This site posed a problem of mixed chemistry: a binder had to cover nonpolar side chains on the target's helices while accommodating the charged and polar groups around them. Burying nonpolar surface is generally favorable, but a polar group that loses its water needs a new partner.

The target was a PTS EIIA type-1 domain-containing protein from Erysipelotrichaceae, possibly just one domain of it: MWKFIEDLKKDIEAGANEIADNIADPQASKEAEQKALHLGKSAVKNNQVLALEDGTVEMINQDQDQIEIYMDNGHGYGIQFPFGPVGYKVEVSPNEKVHKGQVLVTFGPDEDKARVYAFTPDLVRVLSHTHYTIQ

The starting design was a helical minibinder of 82 residues: SNDEDAGTEAGRAKRRAKKSPKERAELGKKQLAKNRETMKILKALEANPAVSEEDQVVVKELKVSVTNQIQFVMFALDVLLQ

Predicted structure:
Amino acid sequence: MWKFIEDLKKDIEAGANEIADNIADPQASKEAEQKALHLGKSAVKNNQVLALEDGTVEMINQDQDQIEIYMDNGHGYGIQFPFGPVGYKVEVSPNEKVHKGQVLVTFGPDEDKARVYAFTPDLVRVLSHTHYTIQ
Amino acid sequence: SNDEDAGTEAGRAKRRAKKSPKERAELGKKQLAKNRETMKILKALEANPAVSEEDQVVVKELKVSVTNQIQFVMFALDVLLQ
């Protein structure tokens, strides 16, 4: 195994310990994740992520493996492609007024390759700031 | 601080309880940023033809581990920002 990969593995293991020691209650974090996935699943129909409520799109942030959509109404949406996207189209733009049930994102027919979350707007704004600052 | 259970979840929970939610959230933001940088490195290794098939298995396992850490920290921040 490459020394670089071995060192990276040690760094990742140290990160797991930092999270456990200083940041996350593992049960509380898991419960919060399950709630977000449950709500996200209710937003998905026919390879499309639909708006859960009326609102205005404030920001759309795309990273290599994910899309984040911020609303002015207290909702955020995260779509992740852990095995790479099969193809997707963001159907909305910043400052666009949307209706409940309106399509936000269409992705390819391989739906099981997408992980969809619905978040509170505070969390998505924190995630967006972290992405934007790093990028 | 009490170190008798330093390697256990009970000891970890005691250490976490000594930090404010704001302090834990700041640590979480830093860890999330680090995890995202690590993911960029892992994706670059995945695309590198010089990495052996055996090491590519390790890279994929590490991507899963980092993905799980990102999710734990993201949802920890969700709890901490309540």
């Amino acid at each position: 195994m490459w020394k670089f990969i071995e060192d990276l593995k040690k760094d990742i293991e140290a990160g797991a310990n930092e999270i456990a020691d200083n940041i996350a209650d593992p049960q509380a974090s898991k419960e919060a994740e399950q709630k977000a996935l449950h709500l996200g699943k209710s937003a998905v129909k026919n390879n499309q992520v639909l708006a859960l409520e009326d609102g205005t799109v404030e920001m759309i942030n795309q990273d290599q493996d994910q899309i984040e959509i911020y609303m002015d109404n207290g909702h955020g949406y995260g779509i992740q492609f852990p095995f790479g996207p099969v193809g997707y189209k963001v159907e909305v733009s910043p400052n666009e007024k949307v209706h409940k049930g309106q399509v936000l994102v269409t992705f390819g027919p391989d739906e099981d390759k997408a992980r969809v979350y619905a978040f509170t707007p505070d969390l998505v704004r924190v995630l967006s700031h972290t992405h934007y600052t790093i990028q | 601080s009490n170190d008798e259970d330093a390697g256990t979840e009970a000891g970890r929970a005691k250490r976490r309880a000594k930090k404010s939610p704001k302090e834990r959230a700041e640590l979480g933001k830093k860890q999330l940023a680090k995890n995202r940088e690590t993911m960029k490195i892992l994706k670059a290794l995945e695309a590198n033809p010089a990495v052996s098939e055996e090491d590519q298995v390790v890279v994929k396992e590490l991507k899963v581990s980092v993905t799980n850490q990102i999710q734990f920290v993201m949802f920890a921040l969700d709890v901490l920002l309540q």

All structures and outcomes here were computed, not measured. Each variant was compared with the parent, the best design up to that point. Substitutions were always in the binder, and the residues they touched were the target's.

## Variant 1

Phenylalanine stood in place of Arg12, arginine in place of Leu62 and tyrosine in place of Gln69. Arg12 had bonded to the target's Asn17 and Asp21, Leu62 had covered Lys9 and Ile12, and Gln69 had hydrogen-bonded to the Ile12 backbone. The variant ranked far lower. No reliable pose emerged, perhaps because polar bonds were sacrificed while a charge entered a nonpolar patch.

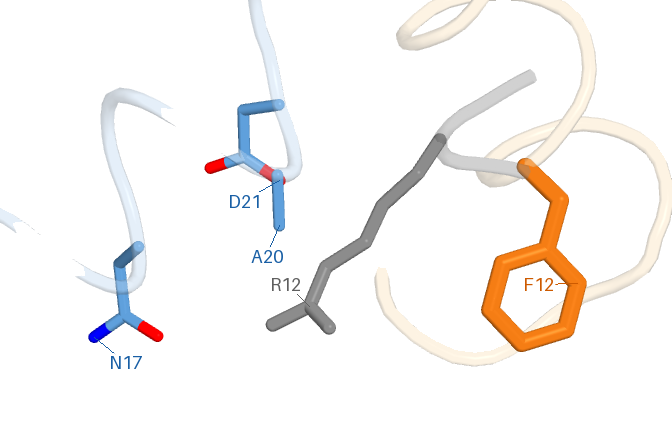
Phenylalanine in place of Arg12, overlaid on the parent's pose near target Asn17, Ala20 and Asp21, with the old side chain gray, the new orange and target residues blue. These views use one predicted model apiece and draw its polar contacts as dashes; only those that persist from model to model count as bonds in the text.

## Variant 2

This variant carried threonine in place of Gly28, aspartate in place of Glu37 and tryptophan in place of Leu81. Gly28 had grazed the target's Ile23, Glu37 had no steady partner, and Leu81 had rested on Val126. It was a poorer predicted binder. The pose shifted, possibly to accommodate the added bulk: Thr28 hydrogen-bonded to Asn22, while Trp81 only brushed Ser128.

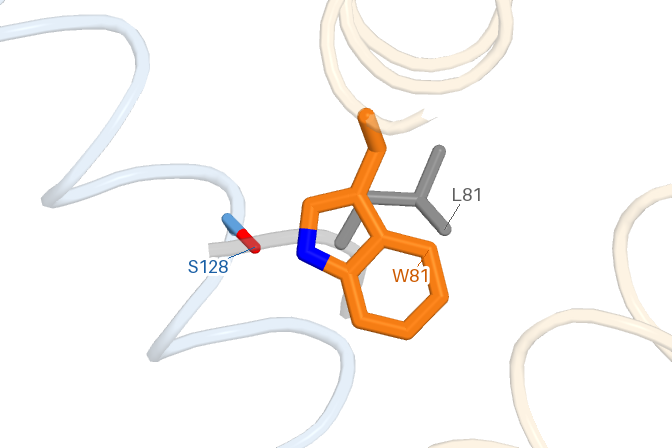
Tryptophan in place of Leu81 near target Ser128, with the parent overlaid on the new pose.

## Variant 3

Serine in place of Lys43 removed a salt bridge to the target's Asp65. The substitution was predicted to be neutral. Ser43 found no lasting partner, suggesting that the bridge had contributed little.

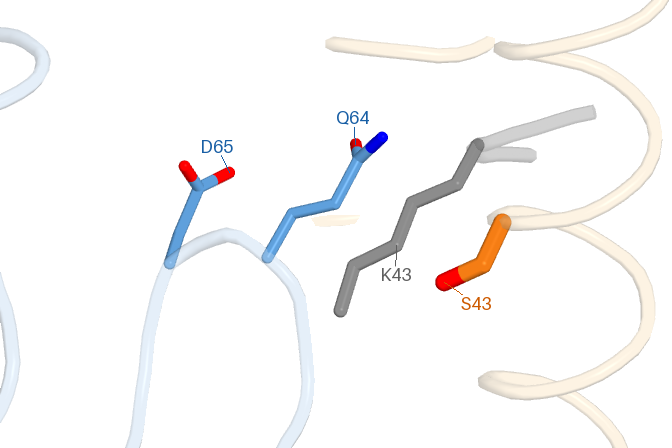
Serine in place of Lys43, with target Gln64 and Asp65.

## Variant 4

Asparagine went in place of Leu45, serine in place of Asp55 and aspartate in place of Lys63. Leu45 had leaned on the target's Phe4, Asp55 had touched Met1 and Ile5 and bonded to the Trp2 backbone, and Lys63 had been free. The combination was predicted to be strongly deleterious. It gave no dependable pose, plausibly because the hold on the target's N-terminus was weakened.

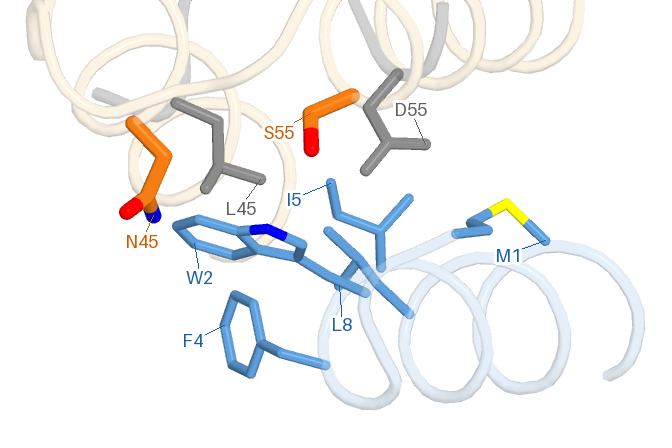
Serine in place of Asp55 and asparagine in place of Leu45, overlaid on the parent's pose near target Met1, Trp2, Phe4 and Ile5.

## Variant 5

Threonine was tried in place of Ala33, which had no steady target contact. The ranking hardly moved. Thr33 just reached the target's Thr130, apparently too lightly to matter.

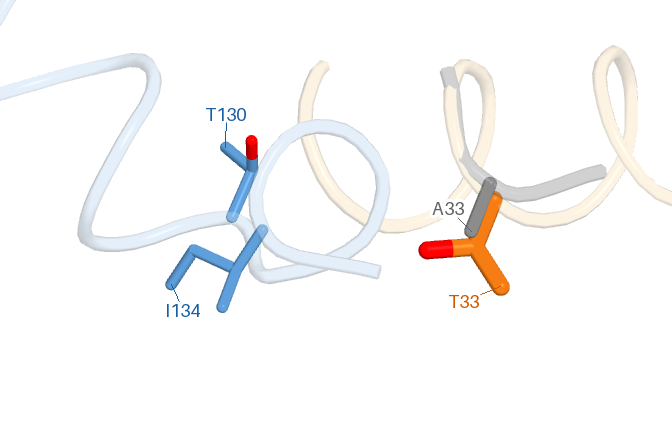
Threonine in place of Ala33, with target Thr130 and Ile134.

## Variant 6

Glutamates appeared in place of Ala33 and Phe72, and lysine in place of Phe75. Ala33 had been free, Phe72 had touched the target's Ile19 and Ser29, and Phe75 had spanned Ser29, Ala32, Glu33, Ala36, Tyr117 and Phe119. The set was predicted to be neutral. The binder's Glu33 met Thr130, Glu72 kept only faint contacts, and Lys75 formed a salt bridge with the target's Glu33, which may have offset the lost aromatic packing.

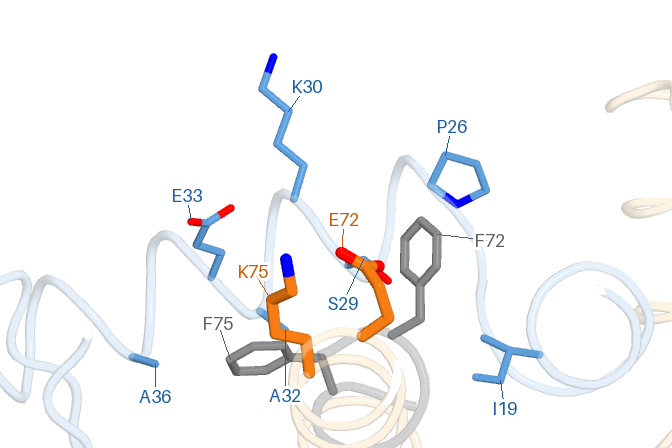
Lysine in place of Phe75 and glutamate in place of Phe72, with target Ile19, Ser29, Ala32 and Glu33.

## Variant 7

Glutamate stood in place of Gln69, tyrosine in place of Phe72 and threonine in place of Val73. All three originals had touched the target's Ile19. The variant ranked level with the parent. Glu69 hydrogen-bonded to the backbone of Ala16 instead of Ile12 and spread onto Gly15, perhaps compensating as Tyr72 and Thr73 loosened from Ile19.

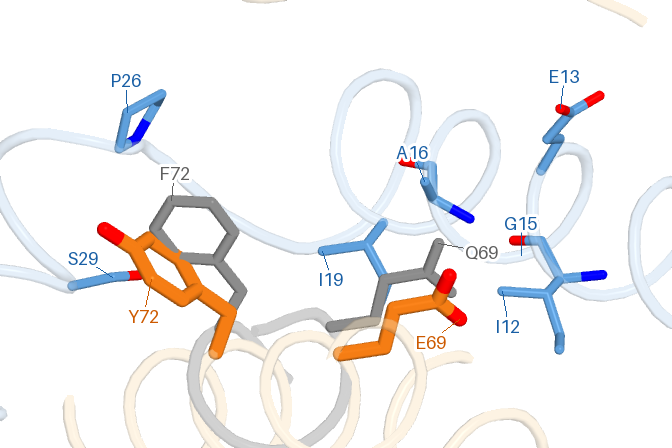
Glutamate in place of Gln69 and tyrosine in place of Phe72, with target Ile12, Ala16, Ile19 and Ser29.

## Variant 8

Tyrosines went in place of Arg24 and Thr67, and phenylalanine in place of Ala50. Only Arg24 had held the target, packing against Ile23 and bonding to its backbone. This was a much poorer predicted binder. Tyr24 lost that bond, Tyr67 met Glu68 and Tyr70, and Phe50 stayed free. The pose moved, so the new rings may have disturbed the fit.

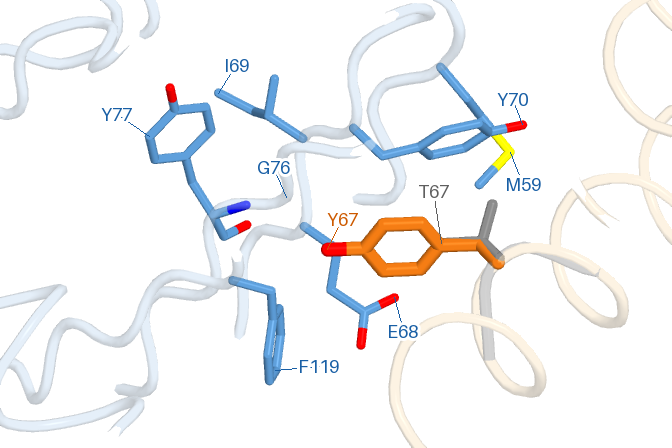
Tyrosine in place of Thr67 near target Glu68 and Tyr70, with the parent overlaid on the new pose.

## Variant 9

Leucine was put in place of Arg24, glutamate in place of Gln31 and glutamine in place of Lys43. The originals had engaged the target's Ile23, Ile19 with Ile23, and Asp65, respectively. The variant ranked lower. In a shifted pose, Leu24 lay against Asn22 and Tyr132, Glu31 kept only Ile19, and Gln43 grazed Phe83. Losing Arg24's backbone bond was again a possible cause.

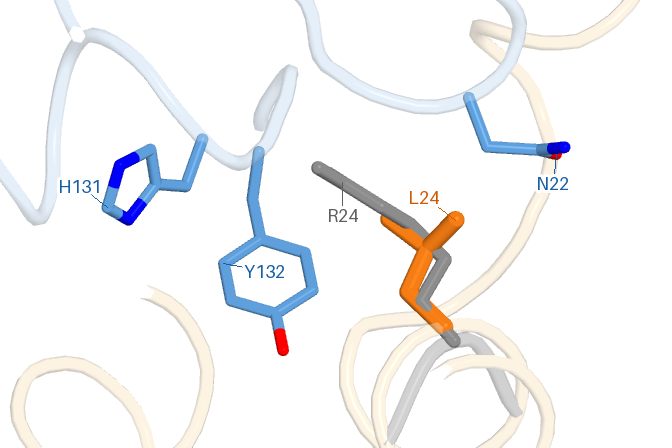
Leucine in place of Arg24 near target Asn22 and Tyr132, with the parent overlaid on the new pose.

## Variant 10

Arginine was tried in place of Gln71, which had hydrogen-bonded to the target's Gln80, Arg115 and Tyr117. The substitution was predicted to be beneficial, and this variant became the parent. Arg71 formed a salt bridge with the target's Glu33, which apparently outweighed both the lost bonds and the nearby positive charge of Arg115.

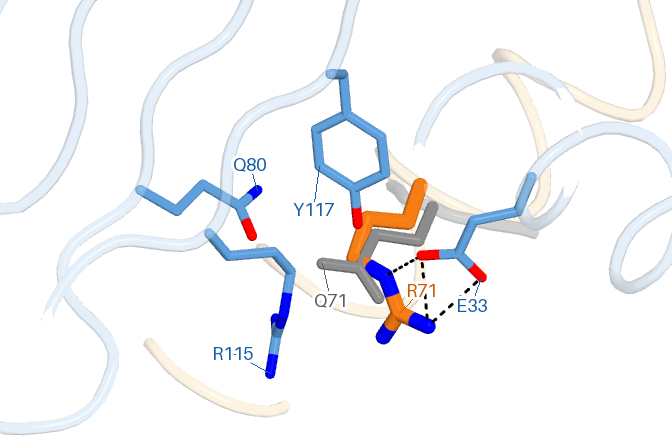
Arginine in place of Gln71, with target Glu33, Gln80, Arg115 and Tyr117.

## Variant 11

Leucine stood in place of Arg71, glutamate in place of Phe72 and alanine in place of Asp78. Arg71 had paired with the target's Glu33, Phe72 had skimmed Ile19, Ala24 and Ser29, and Asp78 had touched Leu123. The variant ranked lower. Leu71 settled against Gln80, Arg115 and Tyr117, Glu72 against Ile19, and Ala78 against Leu123. The missing salt bridge was a likely cause, though not isolated here.

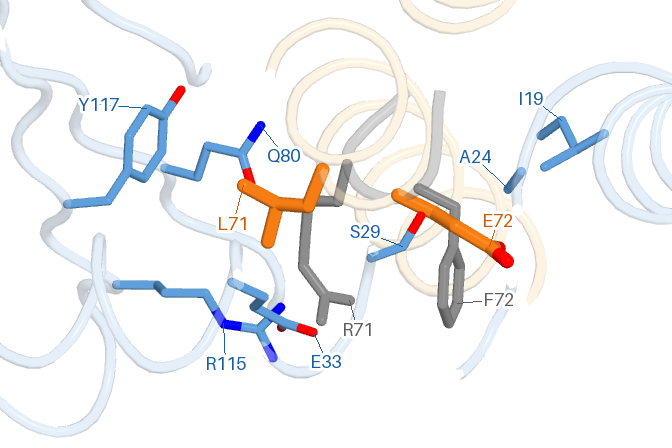
Leucine in place of Arg71 and glutamate in place of Phe72, with target Ile19, Glu33, Gln80 and Tyr117.

## Variant 12

Phenylalanines went in place of Leu27 and Lys29, and histidine in place of Leu62. Leu27 had touched the target's Ile23, Lys29 had brushed Thr130, and Leu62 had covered Lys9 and Ile12. The changes were predicted to be deleterious. Phe27 added Asn22, Phe29 reached Val126 and His62 bonded to the Ile5 backbone. However, the binder's Thr38 left Ile12 and other contacts lapsed, so larger side chains may have fitted less well.

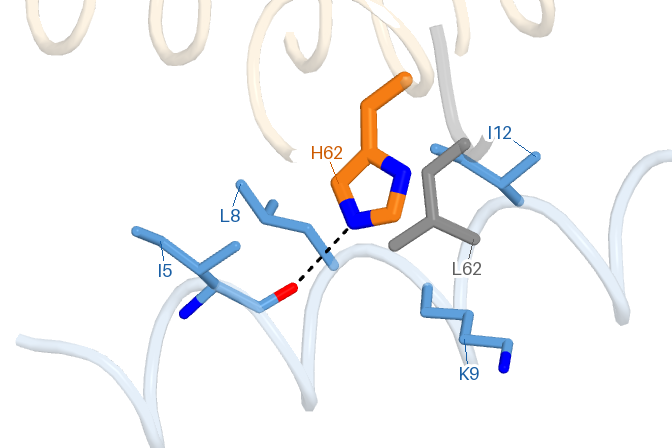
Histidine in place of Leu62, with target Ile5, Leu8, Lys9 and Ile12.

## Variant 13

Arginines appeared in place of Gln31 and Ile70, and glutamine in place of Phe72. Gln31 had touched the target's Ile19 and Ile23, Ile70 had no steady partner, and Phe72 had only light contacts. This was a better predicted binder and became the parent. Arg31 paired with Glu18 while staying on Ile19, Arg70 paired with Glu68, and Gln72 remained marginal. The salt bridges probably helped, although no substitution was tested alone.

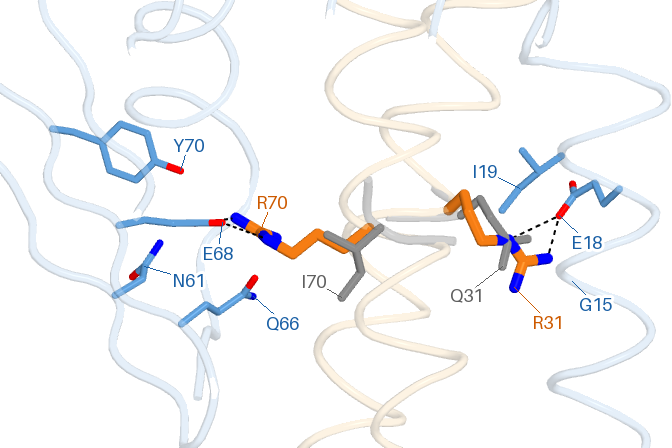
Arginines in place of Gln31 and Ile70, with target Glu18, Ile19 and Glu68.

## Variant 14

Glutamate was tried in place of Asp78, which had hydrogen-bonded to the target's Thr120 and packed against it and Leu123. The variant ranked lower. Glu78 kept Thr120 but left Leu123, and the binder's Arg71 no longer packed against Glu33. The extra methylene may have nudged their shared helix.

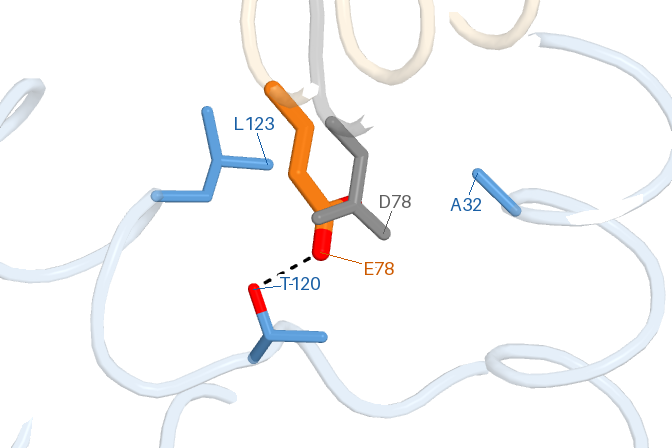
Glutamate in place of Asp78, with target Ala32, Thr120 and Leu123.

## Variant 15

Alanine in place of Gly11 and leucine in place of Asn35, both without steady contacts, accompanied glutamate in place of Asp78, the partner of the target's Thr120 and Leu123. The result was a poorer predicted binder. Ala11 and Leu35 stayed free, while Glu78 behaved as before and could have accounted for the decline.

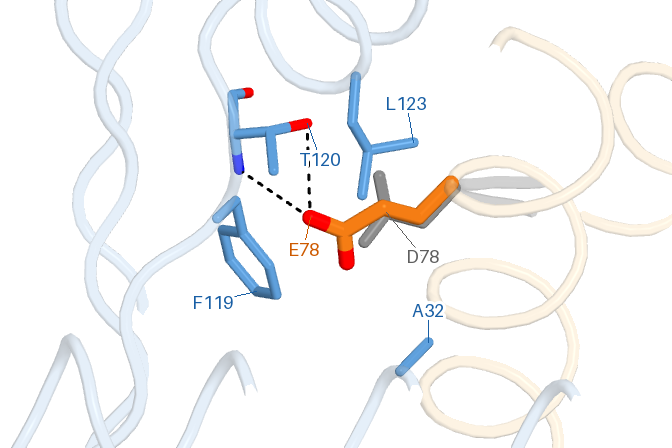
Glutamate in place of Asp78, with target Phe119, Thr120 and Leu123.

## Variant 16

Serine went in place of Arg71, which now both paired with the target's Glu33 and hydrogen-bonded to Gln80. The substitution was predicted to be strongly deleterious. Ser71 made no lasting contact, presumably being too short to reach either partner.

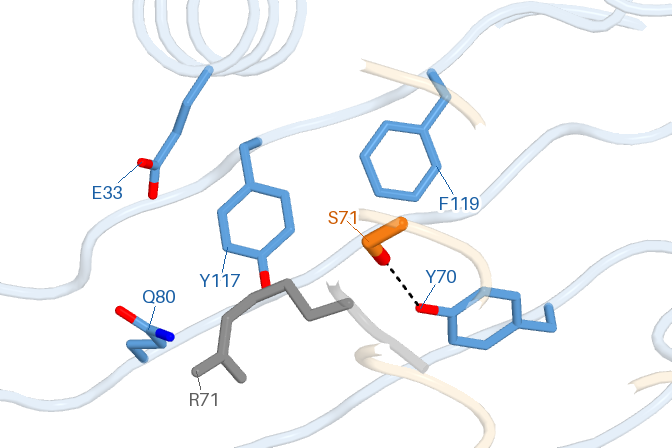
Serine in place of Arg71, with target Glu33, Gln80 and Tyr117.

## Variant 17

This variant had alanine in place of Glu4, leucine in place of Asn35 and glutamate in place of Asp78. Only Asp78 had engaged the target, at Thr120 and Leu123. It ranked far lower. Glu78 retained both partners, although Arg71 again lost its packing against the target's Glu33. The contacts did not explain so large a drop.

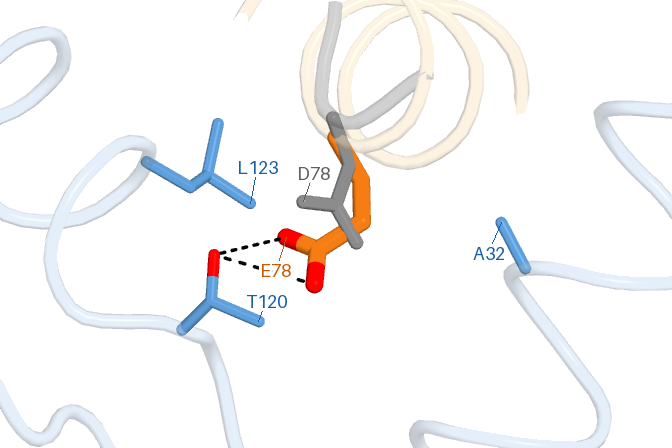
Glutamate in place of Asp78, beside target Ala32, Thr120 and Leu123.

## Variant 18

Serine in place of Thr8 and alanine in place of Gly11, neither a contact residue, joined glutamate in place of Asp78, which had held the target's Thr120 and Leu123. The variant was a much poorer predicted binder. Glu78 merely grazed Thr120, and the binder's Arg71 traded packing on Glu33 for Tyr117. Both losses may have contributed.

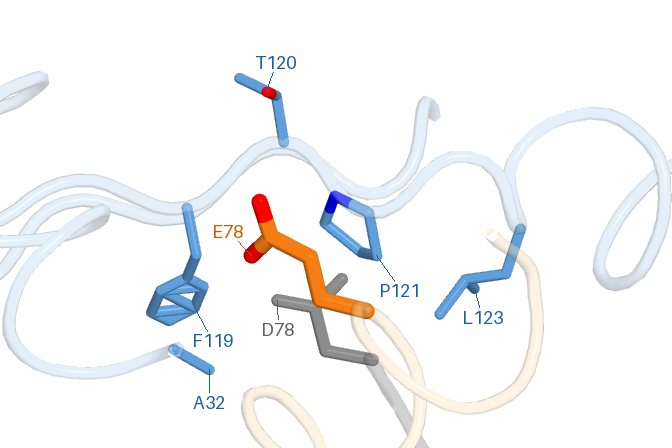
Glutamate in place of Asp78, with target Thr120, Pro121 and Leu123.

## What the predictions favored

Variant 13, carrying Arg31, Arg70, Arg71 and Gln72, was the best design and ranked far higher than the start: SNDEDAGTEAGRAKRRAKKSPKERAELGKKRLAKNRETMKILKALEANPAVSEEDQVVVKELKVSVTNQRRQVMFALDVLLQ

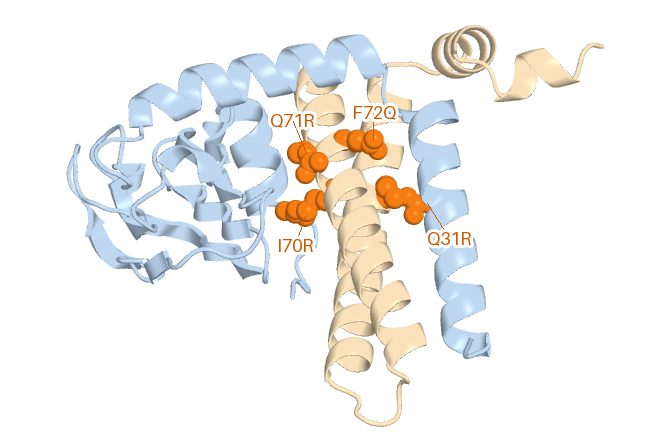
The final complex, with the target pale blue, the binder pale orange and side chains that differ from the start as orange spheres.

The predictions favored long, positive side chains facing the target's glutamates. The clearest case was binder Arg71 opposite Glu33, supported by two single substitutions. Arg31 opposite Glu18 and Arg70 opposite Glu68 were supported only jointly with Gln72. Not every salt bridge counted, since Lys43 was dispensable in the starting design.

Beneath these charges lay nonpolar packing: binder Ile41, Leu42, Leu45 and Leu62 covered the target's Phe4, Leu8 and Ile12. Binder Arg12 paired with Asp21, while Arg24 and Asp55 bonded to the target's backbone. Evidence for keeping Arg12, Arg24, Leu45, Asp55 and Leu62 came only from combined substitutions, and position 72 tolerated varied chemistry.

The predictions argued against shortening Arg71, lengthening Asp78 to glutamate beside the target's Thr120, and adding several bulky rings at once.